# A helical minibinder at the surface of a Flavobacterium DUF4476 protein

The target is a DUF4476 domain-containing protein from Flavobacterium. The site considered here spans several helical segments and the loops between them, and it mixes aromatic and aliphatic side chains with charged ones. The binder is a helical miniprotein of 66 residues.

Target sequence: MKAIYIILVICLTKCSSQTKNNKLENELLKVKNQAFCDCYYEATKNESIKYKDGSSYVQIINLKEEYIFGNENYRKMISDWLKKDYKSYDLNNNLYMMKCLDFYNSKELEKFIDSIRKNEYRQ

Starting binder sequence: MKKKIVKKLRRKIRKLARKLFKELIKEIIENGGDPSDIEIVYDLARNGELQKAIALAKRLIAELKQ

The two are predicted to dock like this:
Amino acid sequence: MKAIYIILVICLTKCSSQTKNNKLENELLKVKNQAFCDCYYEATKNESIKYKDGSSYVQIINLKEEYIFGNENYRKMISDWLKKDYKSYDLNNNLYMMKCLDFYNSKELEKFIDSIRKNEYRQ
Amino acid sequence: MKKKIVKKLRRKIRKLARKLFKELIKEIIENGGDPSDIEIVYDLARNGELQKAIALAKRLIAELKQ
């Protein structure tokens, strides 16, 4: 009987803790996805394209924008990444999608997301 | 009155302004706003010019509803 109560209490606390972490991680995933969209937006915004991609300003509607709006570290992180020289083997092609996909998987973006996570736990 | 209360109120006001901005940009999109206009509004908001972004968004919505 006592061991059953201990196991049940442990299961309940794990479920509650996992639910709270899942909500934060879901929000952080949205921020990460937004960073990809903003990377591609910044890379391509001066291109002459018949149909521009609007993902950055459409997706922002559905996330906690406070990590992004007016955040100089966020903008600098993206602008610094975009300075990287990606040379297409075919000189007629750009590699903006690949560059921003590498950004999505980068340590730099991971560190930014980690800083948000740490700030949320301190509150 | 207190420094802590003023700081908390300013944070809440900024949060409300950001929420208003997101609703305004959604309304521009739903009413068929020009992508180049939406980009200007979005760029203003990202650069921290949120009050200018809101003002421009309101003018664009007014023009779209004429």
């Amino acid at each position: 009987m006592k061991a059953i109560y201990i196991i049940l209490v442990i299961c309940l606390t794990k479920c509650s803790s996992q639910t709270k972490n899942n909500k934060l991680e879901n929000e952080l995933l949205k921020v990460k996805n937004q960073a990809f969209c903003d990377c591609y937006y910044e890379a391509t915004k001066n291109e002459s394209i018949k149909y521009k991609d609007g993902s950055s300003y459409v997706q922002i509607i559905n996330l906690k924008e406070e990590y992004i709006f007016g955040n100089e570290n966020y903008r600098k992180m993206i602008s610094d990444w975009l300075k990287k020289d990606y040379k297409s083997y075919d000189l007629n092609n750009n590699l903006y999608m690949m560059k921003c996909l590498d950004f999505y998987n980068s340590k730099e973006l991971e560190k930014f997301i980690d800083s948000i996570r740490k700030n949320e736990y301190r509150q | 009155m207190k420094k802590k209360i003023v700081k908390k109120l300013r944070r809440k006001i900024r949060k409300l302004a950001r929420k208003l901005f997101k609703e305004l940009i959604k309304e521009i999109i739903e009413n068929g706003g020009d992508p180049s206009d939406i980009e200007i509004v979005y760029d203003l908001a990202r650069n921290g010019e949120l009050q200018k972004a809101i003002a421009l968004a309101k003018r664009l919505i007014a023009e779209l509803k004429q």

All structures here are computed, so every contact and effect on binding is a prediction rather than a measurement. Each round edits the template, meaning the best binder so far, and compares the variant with it.

## The first two binder helices and a nearby loop

Round 1 combines I29F in helix 1 with G48D in a loop. The starting design has no reliable placement on the target, so neither original residue has assignable contacts. With these edits, the binder is predicted to bind less strongly. The variant cannot be placed reliably either, which leaves the result unexplained.

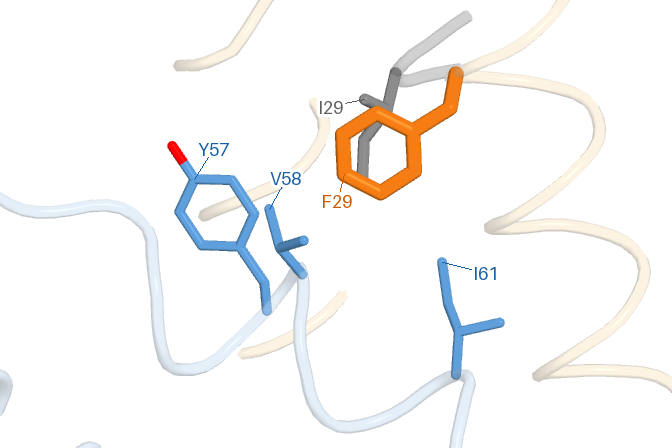
Binder edit I29F, with the old side chain in gray, the new one in orange and target residues Y57, V58 and I61 in blue. Each close-up shows one of several predicted models, with close polar atoms joined by dashes; only those that persist from model to model count as bonds in the text.

Round 2 makes Y42F and D43K in helix 2, removing a hydroxyl and reversing a charge at positions with no established partners. The prediction for this variant is that it binds the target worse. Its position remains uncertain, and the two effects cannot be separated.

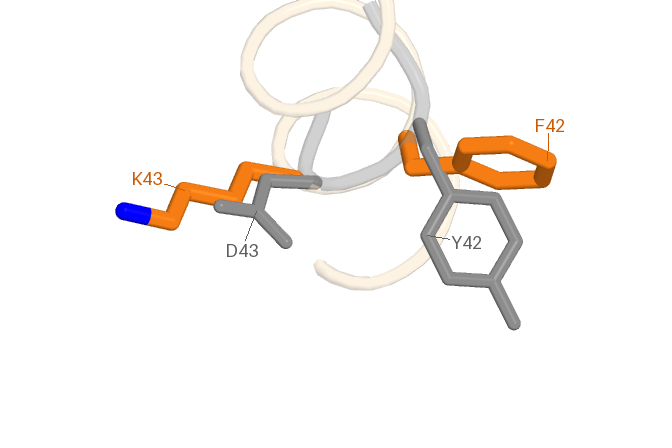
Binder edits Y42F and D43K, with the old binder laid onto the new pose and no target residue near enough to draw.

Round 3 pairs I29R in helix 1 with N47Q in helix 2, again without known starting contacts. Predicted binding after these edits is worse than that of the template. No dependable complex emerges to suggest why.

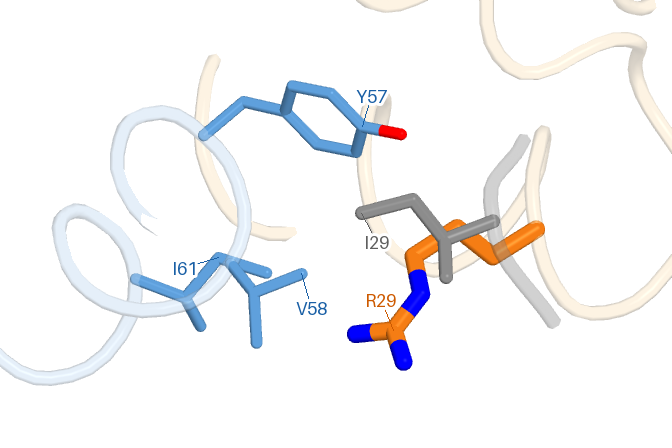
Binder edit I29R with target residues Y57, V58 and I61.

Round 4 makes the single edit R46D, reversing the charge of a helix 2 residue whose partners are undefined. If the binder carries this edit, it is expected to bind less strongly. The geometry is still unresolved, though the result suggests that arginine's length or positive charge is useful here. The starting design remains the template.

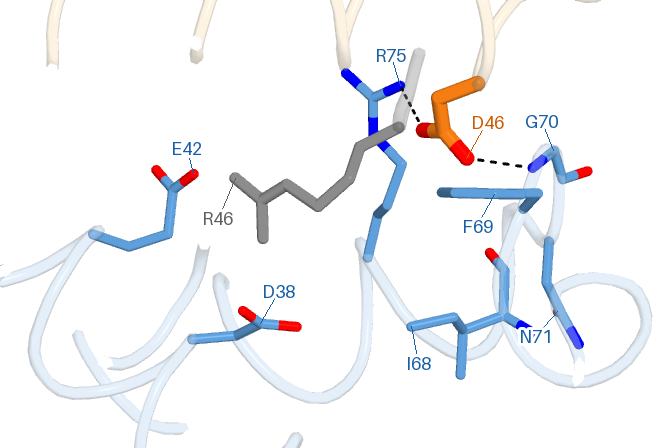
Binder edit R46D with target residues including D38, E42, I68 and R75.

Round 5 introduces E39W in helix 2, putting a large aromatic ring in place of a glutamate with no assignable contacts. This variant is predicted to bind the target far better, and it becomes the template. The binder now adopts a defined pose, in which its W39 rests against target Y41, G54, S56 and Y57 and hydrogen-bonds to the backbone of target D53. A ring with a hydrogen-bond donor probably suits this tyrosine-lined patch better than a carboxylate, which is costly to bury and cannot donate to a backbone carbonyl.

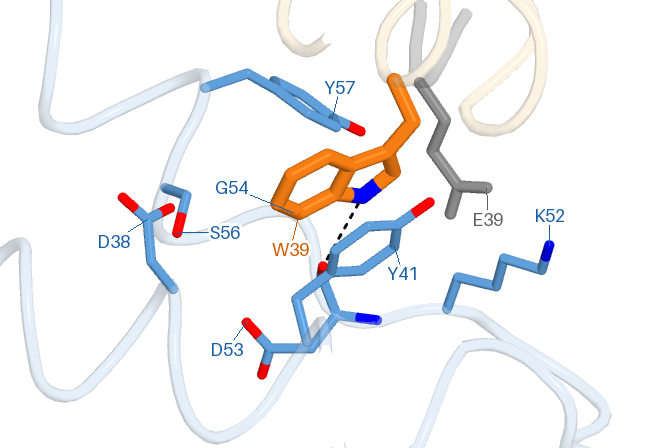
Binder edit E39W with target residues including Y41, D53, G54, S56 and Y57.

## The target's acidic residues and tyrosine patch

Round 6 combines K22Q and R46A. Binder K22 lies against target I61 and E65, forms a salt bridge with E65 and hydrogen-bonds to the L63 backbone. Binder R46 touches target D38 and I68, forms salt bridges with D38 and E42, and bonds through its backbone to G70 and R75. Computed binding after these edits is far worse than that of the template. The variant has no dependable pose. Losing positive charges that face acidic target residues is a likely cause, although the share of each edit is unknown.

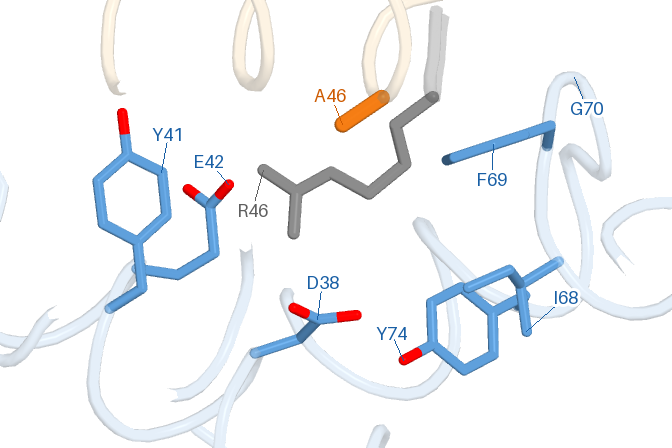
Binder edit R46A with target residues including D38, E42, I68 and G70.

Round 7 makes E30Q and Y42F. Binder E30 has no lasting contact with the target, whereas Y42 hydrogen-bonds to target Q34 and D38 and nestles among D38, S56, Y57, I60 and F69. Edited this way, the binder is predicted to bind far less strongly. Its F42 still meets target S56, Y57 and I60 but makes no hydrogen bonds. Binder W39 also loses its bond to target D53, and binder R46 shifts its packing from target D38 and I68 to Y41. The missing hydroxyl is the more plausible cause, but E30Q is not excluded.

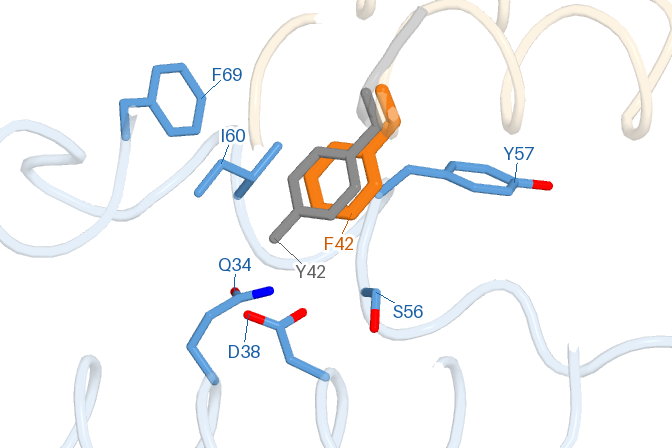
Binder edit Y42F with target residues Q34, D38, S56, Y57, I60 and F69.

Round 8 pairs F21L with W39H. Binder F21 touches target F69, while W39 occupies the patch around target Y41 and Y57. The prediction for this variant is better binding, and both edits pass into the template. Binder L21 keeps the F69 contact, and H39 keeps both tyrosines and the bond to the target D53 backbone. Elsewhere, binder A45 gains a backbone hydrogen bond with target G70, binder R18 trades its salt bridge to target E65 for contact with F69, and binder I25 leaves target I61. The smaller side chains may let the helices settle more favorably, but neither edit can be credited alone.

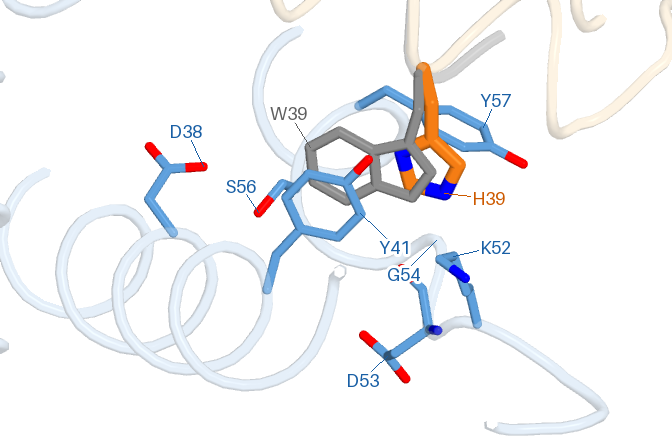
Binder edit W39H with target residues including Y41, D53 and Y57.

## The target segment from I60 to G70

Round 9 makes R14Y and A45M. Binder R14 has no persistent target partner, while A45 sits against target F69 and shares a backbone hydrogen bond with G70. Modelled binding after these edits is far worse than that of the template. Binder Y14 makes no steady contact either, and M45 touches F69 without the G70 bond. Binder L21 separates from target F69, and binder R46 from target I68. Methionine may be too long for this close approach, though it is not tested alone.

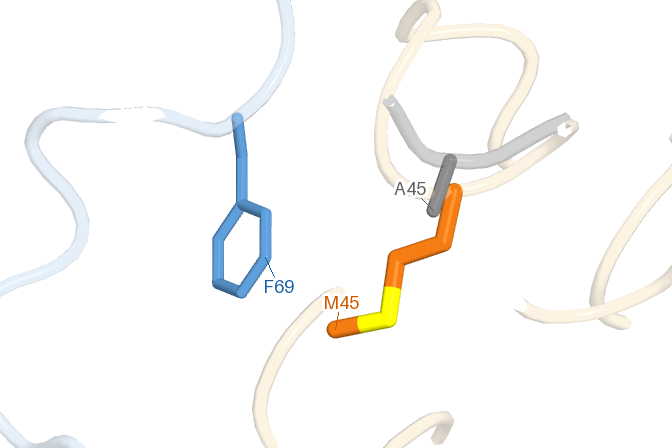
Binder edit A45M with target residue F69.

Round 10 tests K22R, at the lysine that contacts target I61, pairs with E65 and bonds to the L63 backbone. If the binder takes this edit, it is expected to bind far less strongly. Arginine preserves the packing and the salt bridge, but the L63 bond disappears. Positive charge alone thus seems insufficient. Lysine's compact ammonium group can probably reach both the carboxylate and the backbone in a way that the broad, flat guanidinium group cannot.

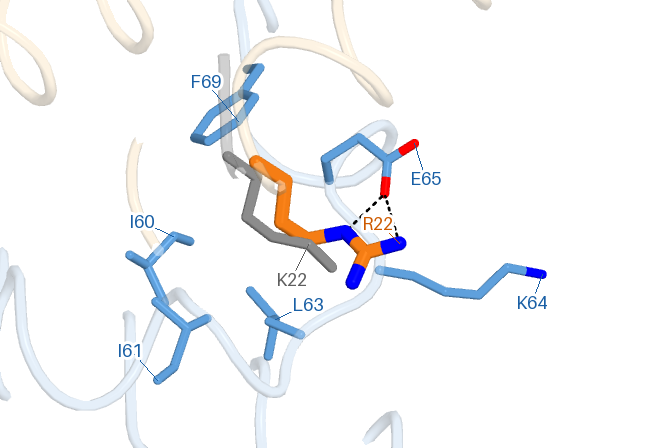
Binder edit K22R with target residues including I61, L63 and E65.

Round 11 combines Y42H and A45M. Binder Y42 links target Q34 and D38 to the nonpolar surface of Y57, I60 and F69, and binder A45 adjoins target F69 and G70. This variant is predicted to bind the target far worse. It cannot be placed with confidence, so no new contacts can be assigned. Histidine may be too short to stand in for tyrosine, and methionine may again crowd the target loop.

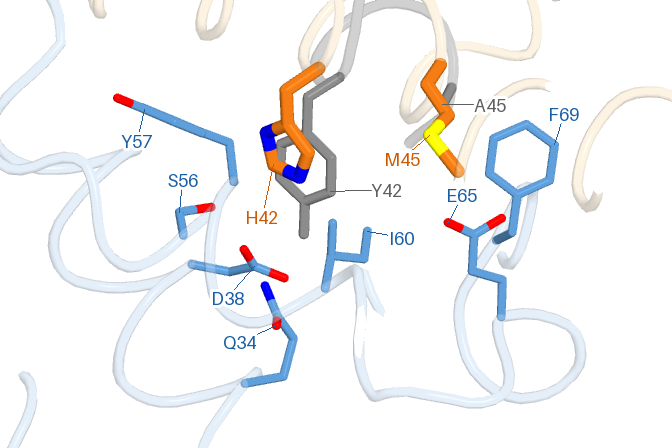
Binder edits Y42H and A45M with target residues including Q34, D38, Y57, I60 and F69.

Round 12 makes K22E and A45I, changing the lysine paired with target E65 and the alanine beside target F69. Predicted binding after these edits falls far below that of the template. Again there is no reliable pose. Judging from the template, glutamate would face the like charge of E65 and branched isoleucine would enter a tight space, so either edit could be responsible.

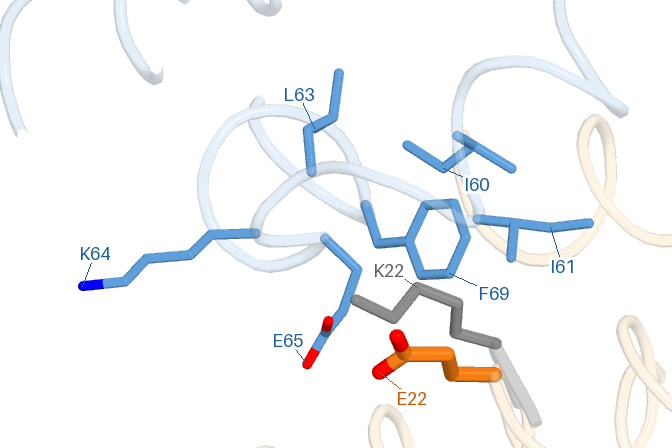
Binder edit K22E, with the variant laid onto the earlier design's pose and target residues including I61, L63 and E65.

Round 13 applies A45F alone, at the alanine that meets target F69 and the G70 backbone. With this edit, the binder is predicted to bind far less strongly. The new ring reaches target I60, E65 and F69, binder R18 regains its salt bridge with target E65, and binder L50 comes against target F69. However, the G70 bond at position 45 is gone, binder L21 and Y42 lose target F69, and binder R46 loses its salt bridge with target D38. Bulk here appears to displace interactions worth more than those it adds.

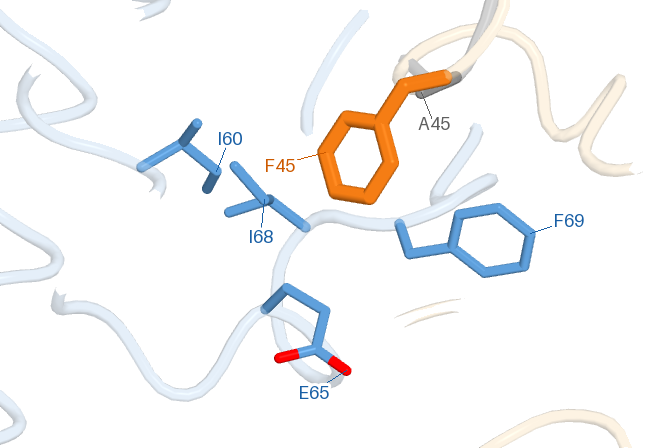
Binder edit A45F with target residues I60, E65, I68 and F69.

Round 14 pairs I29V with A45T. Binder I29 lies against target Y57 and I61, and binder A45 against target F69 and G70. The computed outcome for this variant is far worse binding. V29 keeps the partners of isoleucine, while T45 keeps F69 but lacks the G70 bond, and binder L21 again loses target F69. The resemblance to rounds 9 and 13 suggests that even threonine is too large, although shortening residue 29 may contribute. The template is still the design from round 8.

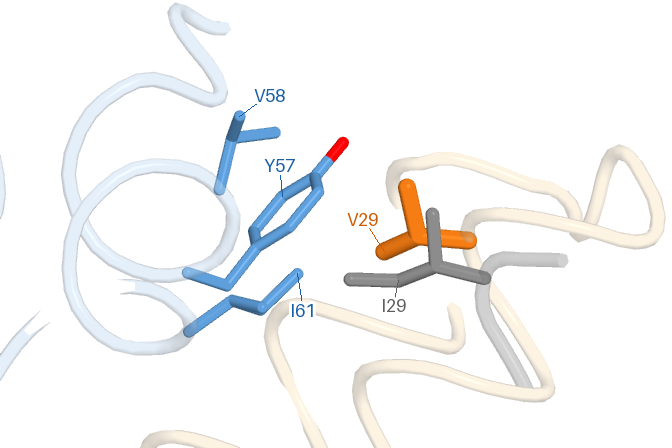
Binder edit I29V with target residues Y57, V58 and I61.

## The flanks of the interface

Round 15 makes I38F and H39E. Binder I38 touches target Y57, and binder H39 contacts target Y41 and Y57 while bonding to the D53 backbone. Binding after these edits is modelled as far worse than that of the template. Both new residues touch Y57, but E39 has neither the Y41 contact nor the D53 bond, and binder I29 loses target Y57. This agrees with the preference for a ring over glutamate in round 5, though the larger F38 may add to the loss.

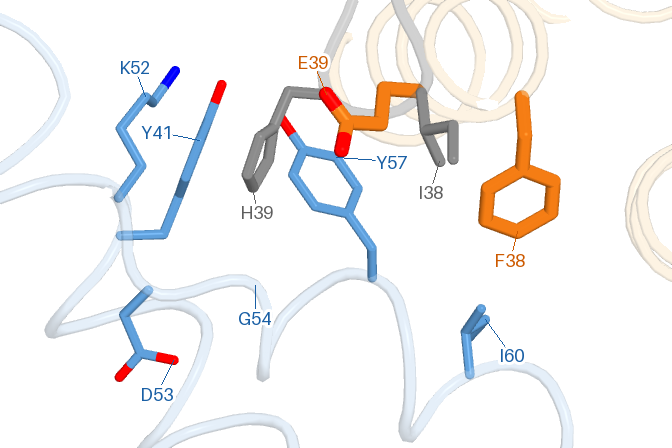
Binder edits H39E and I38F with target residues including Y41, D53 and Y57.

Round 16 combines R18M and K19E in helix 1. Binder R18 runs along target E65, E66 and F69, and the backbone of binder K19 hydrogen-bonds to E65. If both edits are made, the binder is expected to bind less strongly. M18 and E19 retain those contacts, and binder K22 additionally reaches target I60, but E19 brings a negative charge close to target E65. The likely cost is electrostatic, since together the edits make the binder less positive beside an acidic stretch.

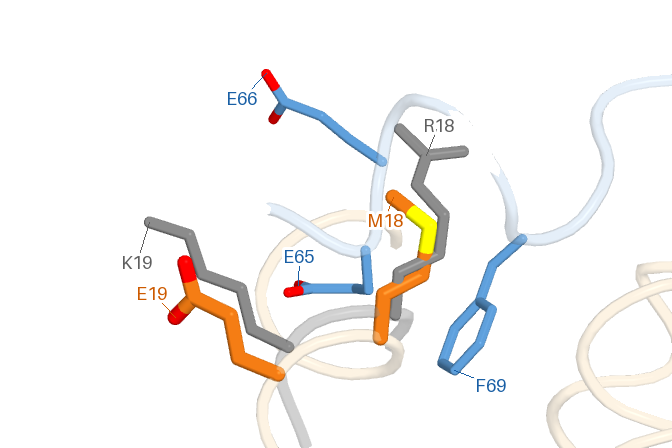
Binder edits R18M and K19E with target residues E65, E66 and F69.

Round 17 applies Y42F and D43K to the current template. Binder Y42 hydrogen-bonds to target Q34 and D38, and binder D43 sits near the like charge of target E42. This variant is predicted to bind the target far worse. F42 stays against target S56, Y57, I60 and F69 but loses Q34 and D38. K43 gains a salt bridge with target E42 while approaching the positive target K45. As in round 7, the missing hydroxyl is a plausible cause, and the lysine may simply exchange one repulsion for another.

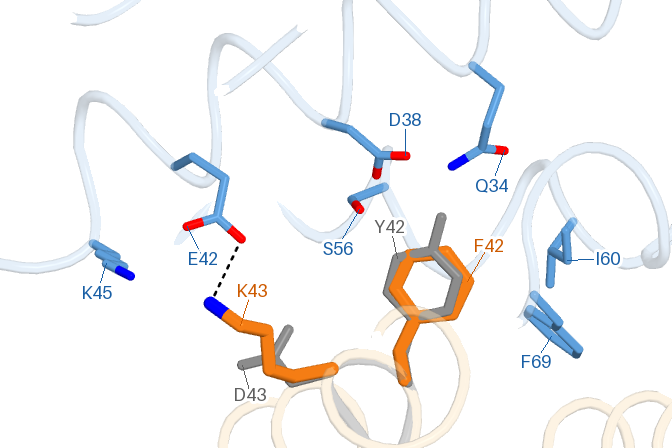
Binder edits Y42F and D43K with target residues including Q34, D38, E42 and K45.

Round 18 pairs I28L in helix 1 with L50F in helix 3. Binder I28 has no sustained target contact, and L50 only grazes target F69. Predicted binding after these edits is better than that of the template, and both are kept. L28 still has no steady partner, whereas F50 lies against target F69 and G70. Fuller coverage of this loop by an aromatic ring is the likely benefit, although an indirect effect of I28L cannot be ruled out.

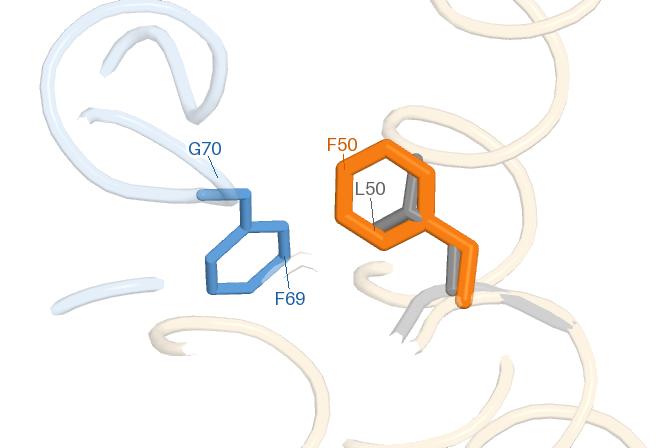
Binder edit L50F with target residues F69 and G70.

## The whole interface

The best design overall comes from round 18 and differs from the start by F21L, I28L, E39H and L50F. It is predicted to bind far better than the start, with a confidently modelled interface.

Final binder sequence: MKKKIVKKLRRKIRKLARKLLKELIKELIENGGDPSDIHIVYDLARNGEFQKAIALAKRLIAELKQ

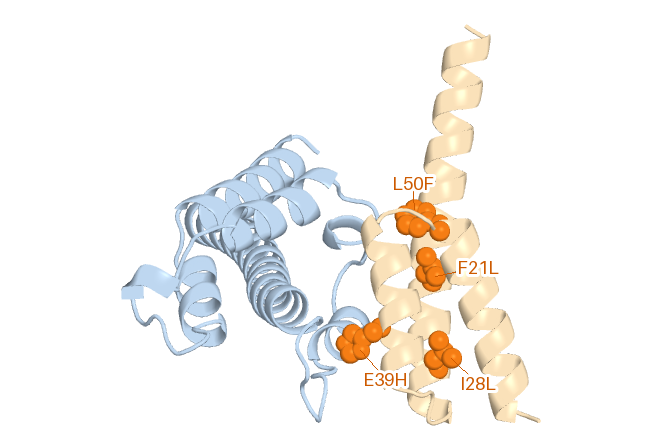
The whole final complex, with the target in pale blue, the binder in pale orange and the side chains that differ from the start as orange spheres.

The predictions favor a binder whose helix 2 combines packing with well-placed hydrogen bonds. Position 39 suits a ring with a donor, histidine or tryptophan, which meets target Y41, Y57 and the D53 backbone. Position 42 appears to need tyrosine to reach target Q34 and D38, although it is only ever changed alongside another residue. Alanine at 45 allows a close approach to target F69 and G70, and arginine at 46 pairs with target D38 and E42.

On helix 1, the predictions favor lysine specifically at 22, where it engages target E65 and the L63 backbone. Binder R18, L21 and, from helix 3, F50 surround target F69, while binder K26, I29 and I38 cover the surface formed by target Y57, V58 and I61. The models argue against anything larger than alanine at 45, acidic residues at 39 or 46, and arginine at 22. Less directly, because those edits come in pairs, they also disfavor losing the hydroxyl at 42 or placing negative charge near target E65.